The target, a bacterial HEPN domain-containing protein: MSEEKRRREAKRWLRQADDDLEAAHALFVAGKYAQACFFAQQAAEKALKALWFAADLDPWGHSVYRLIVELPQPLRHELEPLQQAALALDKLYVPTRYPDALGELTPAEAYTRPEAERALAEAHAILDAVRSQLDR

The starting design, a 74-residue minibinder: DEDEELVLSIFVDIETGTAKPKIVPAGEEDEDEDEEGELVFRFRFQTTEVPIDPSTIEVLAERAKAKAERLRAQ

Structure prediction before any mutation:
Amino acid sequence: MSEEKRRREAKRWLRQADDDLEAAHALFVAGKYAQACFFAQQAAEKALKALWFAADLDPWGHSVYRLIVELPQPLRHELEPLQQAALALDKLYVPTRYPDALGELTPAEAYTRPEAERALAEAHAILDAVRSQLDR
Amino acid sequence: DEDEELVLSIFVDIETGTAKPKIVPAGEEDEDEDEEGELVFRFRFQTTEVPIDPSTIEVLAERAKAKAERLRAQ
Repeated sequence: MSEEKRRREAKRWLRQADDDLEAAHALFVAGKYAQACFFAQQAAEKALKALWFAADLDPWGHSVYRLIVELPQPLRHELEPLQQAALALDKLYVPTRYPDALGELTPAEAYTRPEAERALAEAHAILDAVRSQLDR
Repeated sequence: DEDEELVLSIFVDIETGTAKPKIVPAGEEDEDEDEEGELVFRFRFQTTEVPIDPSTIEVLAERAKAKAERLRAQ
């Protein structure tokens, strides 16, 4: 794939990430905080996959953290400041993948507004960083 | 043993703004999304974790309609 085609495909993935973040915000406004956290993680995942495609690499998995630390240099160094945000998003995603982790709580009872608000901010930071790298 | 992954696709007709949701297993979604006059918004989720109830789909469909209207105005 040519560099121009890779760049266009990467931007298409970033647009899908933007769509997920917009969905997360809409769900946050609607008081659906578990779903908002879920889509915030999805947005960050897709944004990082866009960066992998721009580098002509095949991303896999759902871990935002792994998608950062498995990047080749210099990208891994450039995104290093986002590792804690990536871990935080992954931790929010884990309870939704392990139903027993919620115990007697429904998803609505297990997630709070401040947690969803933080997830949105963390996803936004990752999307901004990816967008900055793709504009180079 | 593995969680089933589903994709919610919301197809929006750009001219009418009509939104139609469709949920299918991941990998079974229609990938011919370049058709003129239609926008597709896709959301991935696991079947064993976060419930995607009707009110959640309704919120996402309203957002999809709003985005389609913005793109139509460009």

The site was a mostly helical face of the target. It offered nonpolar side chains (A23, A26, L27, A30, F38, F39), an acidic cluster (D19, D20, E22), and polar or basic groups (K32, Q35, Q42, Y93, T96, R97). All structures and outcomes here were computed by comparing predicted complexes, and none was measured.

The first candidate made T48W/S55Y, in a binder loop and the binder's helix. The starting design had no reliable placement on the target, so neither old residue had assignable contacts. The pair ranked lower. With two added aromatics the placement remained uncertain, leaving no structural explanation.

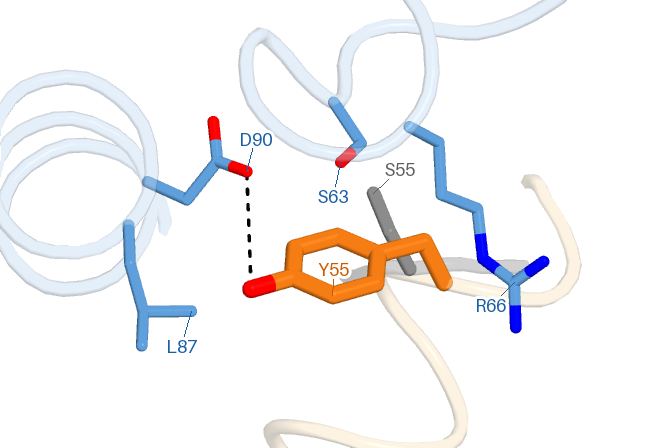
S55Y near target S63, R66, L87 and D90, with the old binder laid onto the new pose (old side chain gray, new orange, target residues blue). Dashes in these pictures mark polar contacts in a single prediction; only those that persist from model to model count as bonds in the text.

E49G removed a loop side chain whose partners were likewise unknown. It was predicted to impair binding, and the binder still had no settled position. Glycine may have loosened the loop.

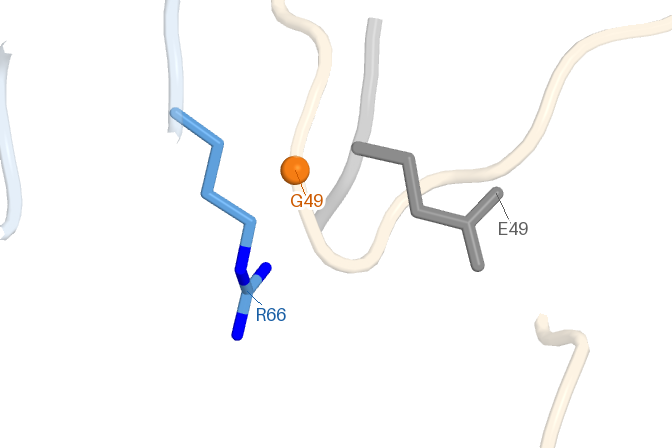
E49G near target R66, with the old binder laid onto the new pose.

T56K put a long, positive side chain on the helix of the same unplaced binder. It ranked lower than the start, again with no dependable contacts to explain why.

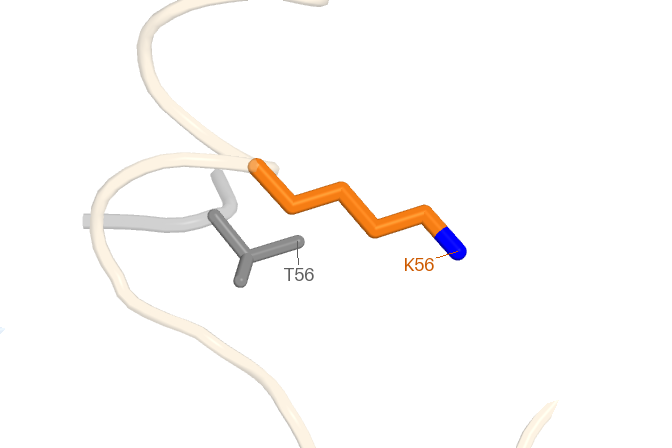
T56K, with the old binder laid onto the new pose and no target residue close enough to draw.

R63H replaced a helix arginine, also without defined partners. The modelled interface improved, making this the best design so far. The binder now had a credible pose, with H63 against target E22 and A26. A compact ring probably fitted beside the small alanine better than a long arginine did.

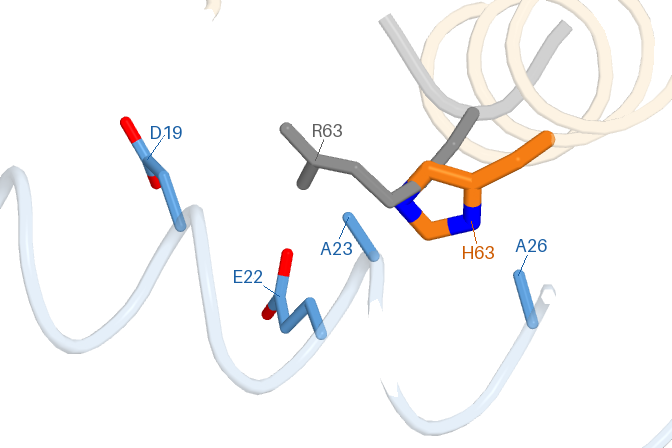
R63H with target D19, E22, A23 and A26.

On that background, K67Y replaced a helix lysine that formed salt bridges with target D19 and E22. The ranking was essentially unchanged. Y67 only grazed E22 and binder E49 left target F38, but binder F43 reached target D20 and binder V59 reached target A26, perhaps in compensation. The change was not kept.

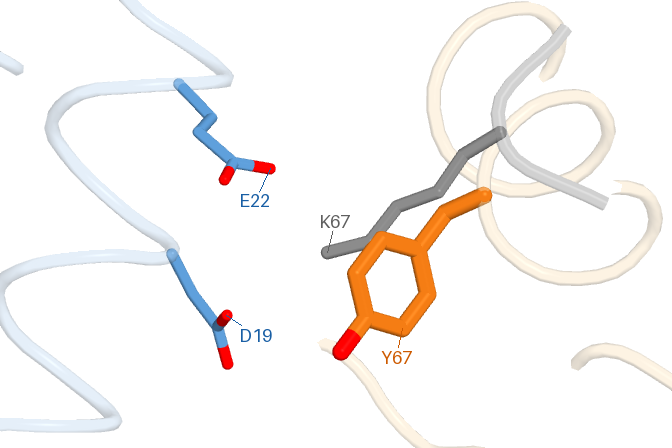
K67Y with target D19 and E22.

F43N altered the binder's third strand, where the phenylalanine rested on target A23 and F39. It ranked about the same and was set aside. N43 still touched F39 and hydrogen-bonded to target D20, while binder F41 took up contact with A23 and F39, possibly standing in for the missing ring.

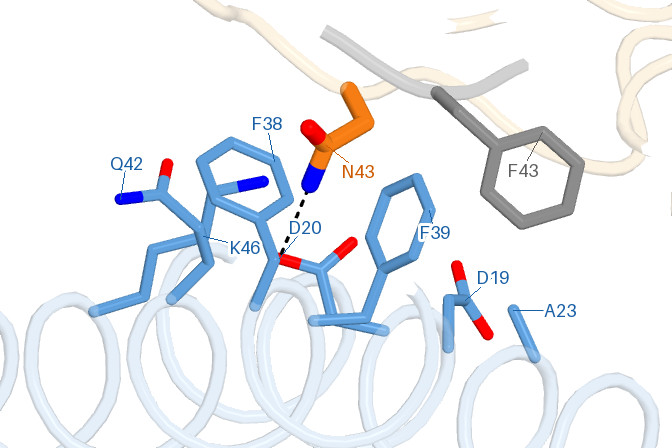
F43N with target D20, A23, F39 and their neighbours.

K67R offered a different cation in place of the lysine bridging target D19 and E22. Predicted binding held steady, and K67 stayed. Arginine made the same salt bridges, so it apparently added nothing.

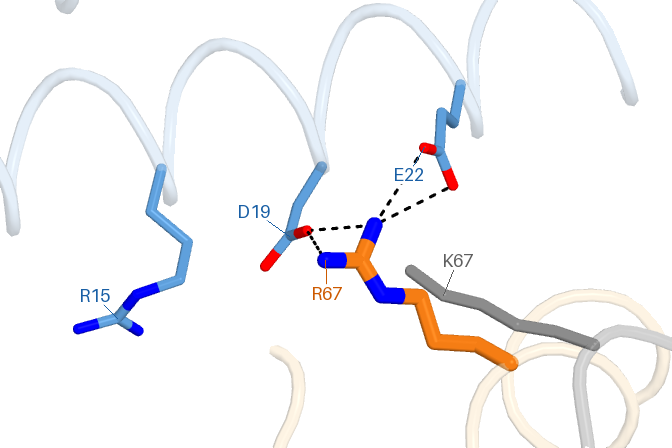
K67R with target R15, D19 and E22.

T56V swapped a hydroxyl for a methyl at a helix position that lightly brushed target L27, K32 and Q35. The candidate ranked about level and was not adopted. Valine sat more closely against K32 and Q35, and binder V59 reached target A26, without evident benefit.

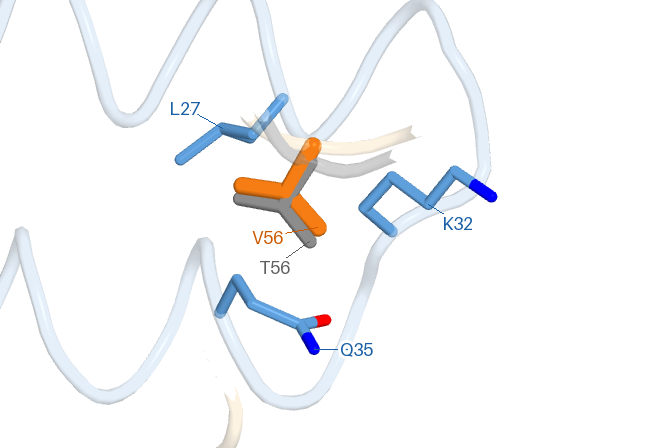
T56V with target L27, K32 and Q35.

V50I/K67R combined a loop change with arginine at the salt-bridging position. Binder V50 had lain against target Q35, F38 and T96, with a backbone-to-backbone hydrogen bond to T96. The ranking hardly moved, and neither change was retained. R67 preserved the bridges, but I50 only skimmed Q35 and T96, and binder E49 lost F38. A new contact between binder V59 and target A26 may have partly offset this.

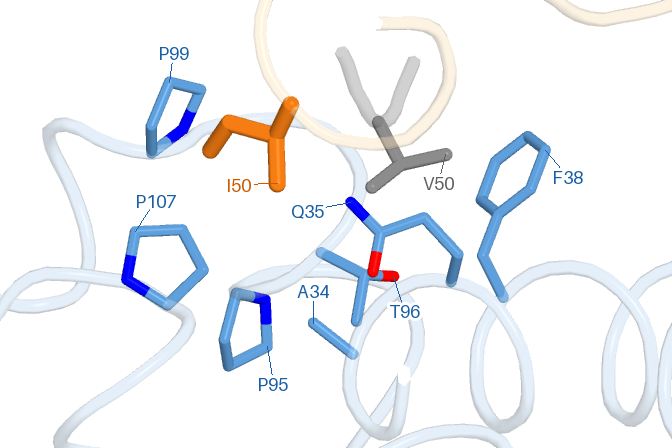
V50I with target Q35, F38, T96 and nearby residues.

F41L/E49L replaced a strand phenylalanine with no persistent target contact and a loop glutamate lying against target F38 and R97. The modelled interface improved greatly, and both changes joined H63 in the best design so far. L41 met target D19, L49 lightly touched target F38 and T96, and binder F43 gained target D20. Removing a charge beside F38 may have helped, but these modest contacts do not explain so large a gain, and neither change can be credited alone.

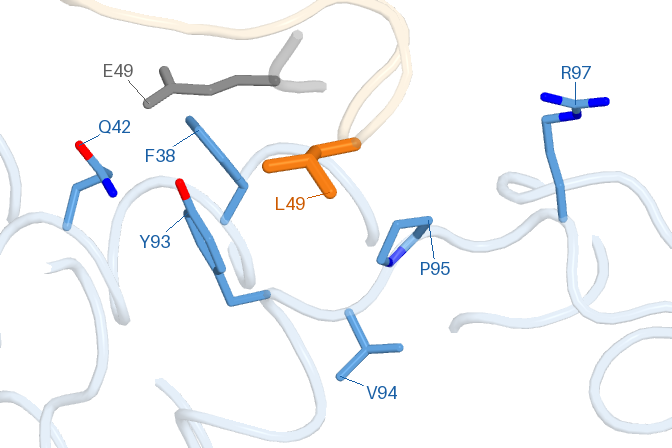
E49L with target F38, Y93, R97 and their neighbours.

T56V was then tried on this new background, where the threonine still only brushed target L27, K32 and Q35. It was predicted to improve binding and was carried forward. V56 pressed against Q35, and binder Q46 gained a hydrogen bond to target Y93. Meanwhile binder F43 lost target D20, and binder K67 lost its bridge to target D19. Since the same change had been neutral earlier, its value seemed to depend on the surrounding interface.

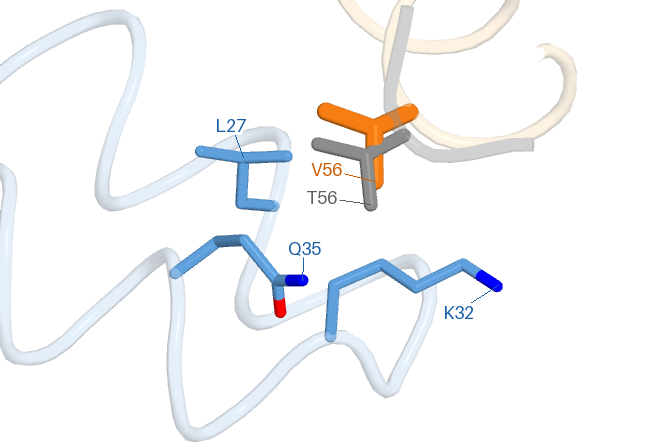
T56V beside target L27, K32 and Q35.

L49M/L60E changed two binder leucines: L49, now against target F38 and Y93, and L60, on the helix against target A23, L27 and F39. The candidate ranked far lower and could no longer be placed reliably. The likeliest cause was a carboxylate forced into a nonpolar patch, where it would shed water without finding a partner, although methionine may have contributed.

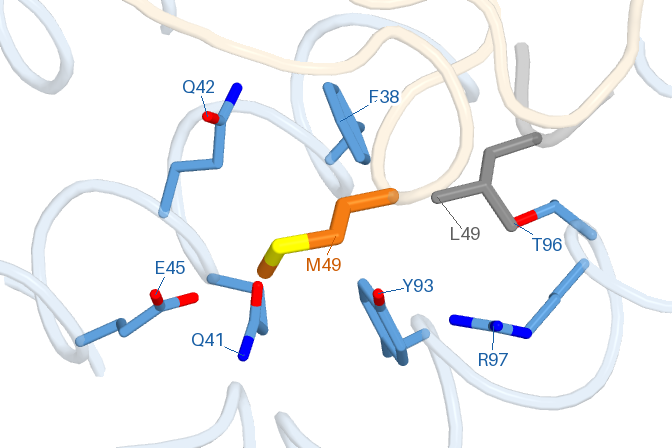
L49M near target F38, Y93, T96 and R97, with the variant laid onto the earlier design's pose.

L49A/H63R trimmed the leucine touching target F38 and Y93 and replaced the histidine touching target E22 and A26. The modelled interface deteriorated. A49 made a backbone hydrogen bond with target R97, and R63 formed a salt bridge with E22. Binder K67 switched from E22 to target D19, and binder V59 lost target A30. The new polar contacts apparently could not repay the lost packing.

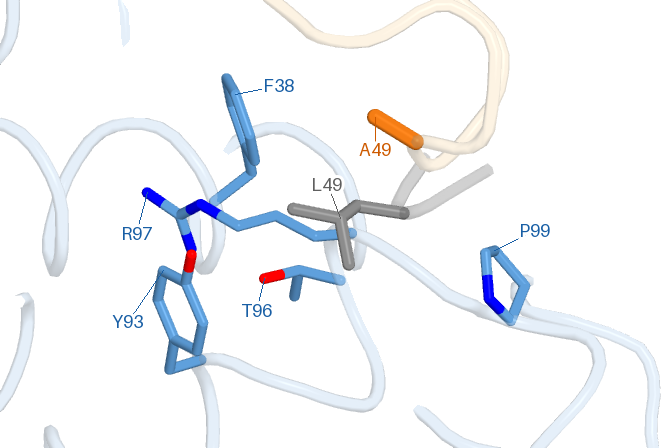
L49A with target F38, Y93, T96, R97 and P99.

L41Y enlarged a strand residue that by now only grazed target D19. It ranked lower, so leucine stayed. Y41 lay against D19 and hydrogen-bonded to target E22, while binder F43 reached D19 and the backbone of binder R44 bonded to target K46. However, binder H63 lost E22 and binder Q46 lost target Y93, which suggested that the larger ring disturbed more useful contacts than it supplied.

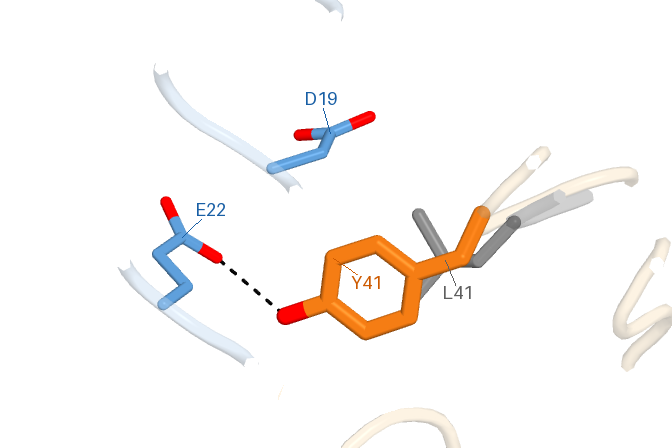
L41Y with target D19 and E22.

R44S/H63R changed a strand arginine whose backbone bonded to target Q42, along with the histidine on target E22 and A26. The pair was predicted to impair binding severely. S44 kept the backbone bond, R63 again paired with E22 as binder K67 moved to target D19, and binder V56 gained target L27. Losing histidine plausibly hurt, but the contacts did not account for the size of the drop, and serine may have shared the blame.

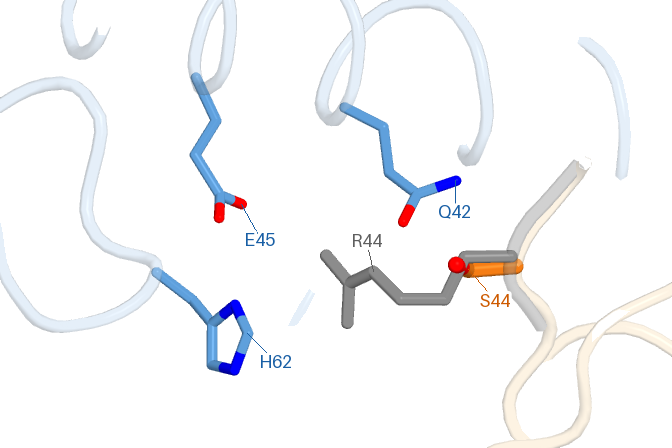
R44S with target Q42, E45 and H62.

P51F/E69A replaced a loop proline, which touched target P107 and made a backbone hydrogen bond to target Q35, and a helix glutamate with no lasting target contact. The candidate ranked higher, and both changes were kept. F51 retained the Q35 bond without the P107 contact, and A69 remained off the interface. The contacts offered no clear reason for the gain.

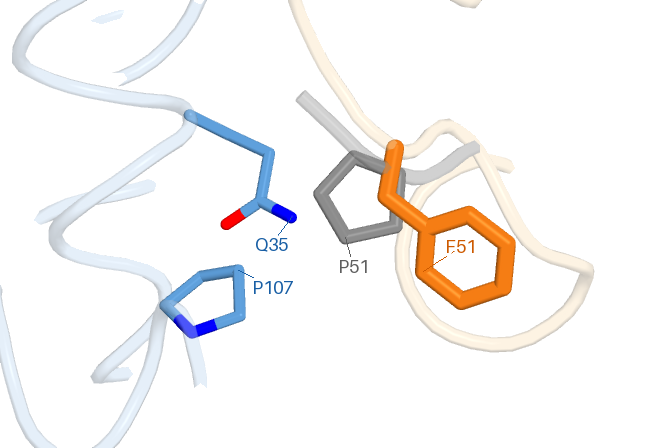
P51F with target Q35 and P107.

That candidate was the best overall, carrying F41L/E49L/P51F/T56V/R63H/E69A. It ranked far above the start and had a confidently predicted interface.

Its sequence: DEDEELVLSIFVDIETGTAKPKIVPAGEEDEDEDEEGELVLRFRFQTTLVFIDPSVIEVLAEHAKAKAARLRAQ

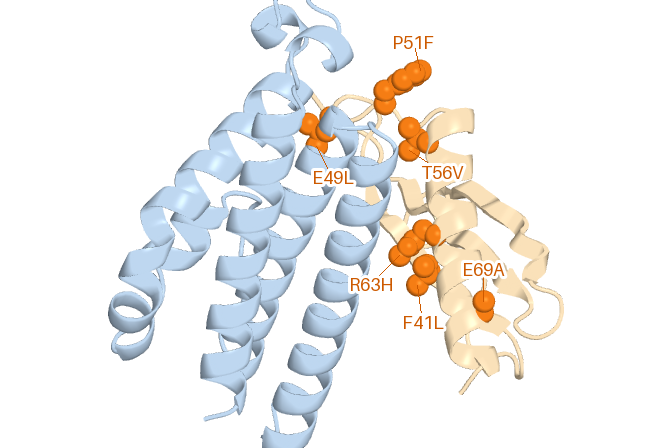
The whole final complex, with the target pale blue, the binder pale orange and the side chains that differ from the start as orange spheres.

For this target, the predictions favored broad nonpolar coverage with polar contacts at the edges. Binder F43, I52, V59 and L60 together covered target A23, L27, A30 and F39, while binder F45, L49 and V50 gathered around target F38. Target K32 and Q35 were met by binder V56, a hydrogen bond from S55 and the backbone of F51. Near target E22, the predictions preferred a compact histidine at binder position 63 and leucine over tyrosine at 41. There was more freedom at 67, which accepted lysine, arginine or tyrosine, and at 43, which tolerated asparagine while F41 was present.

The predictions argued against arginine at binder position 63 and, from paired changes only, against an acid at 60 or much smaller side chains at 44 and 49. They also disfavored candidates that gained a hydrogen bond or salt bridge while giving up the packing of H63 against the target.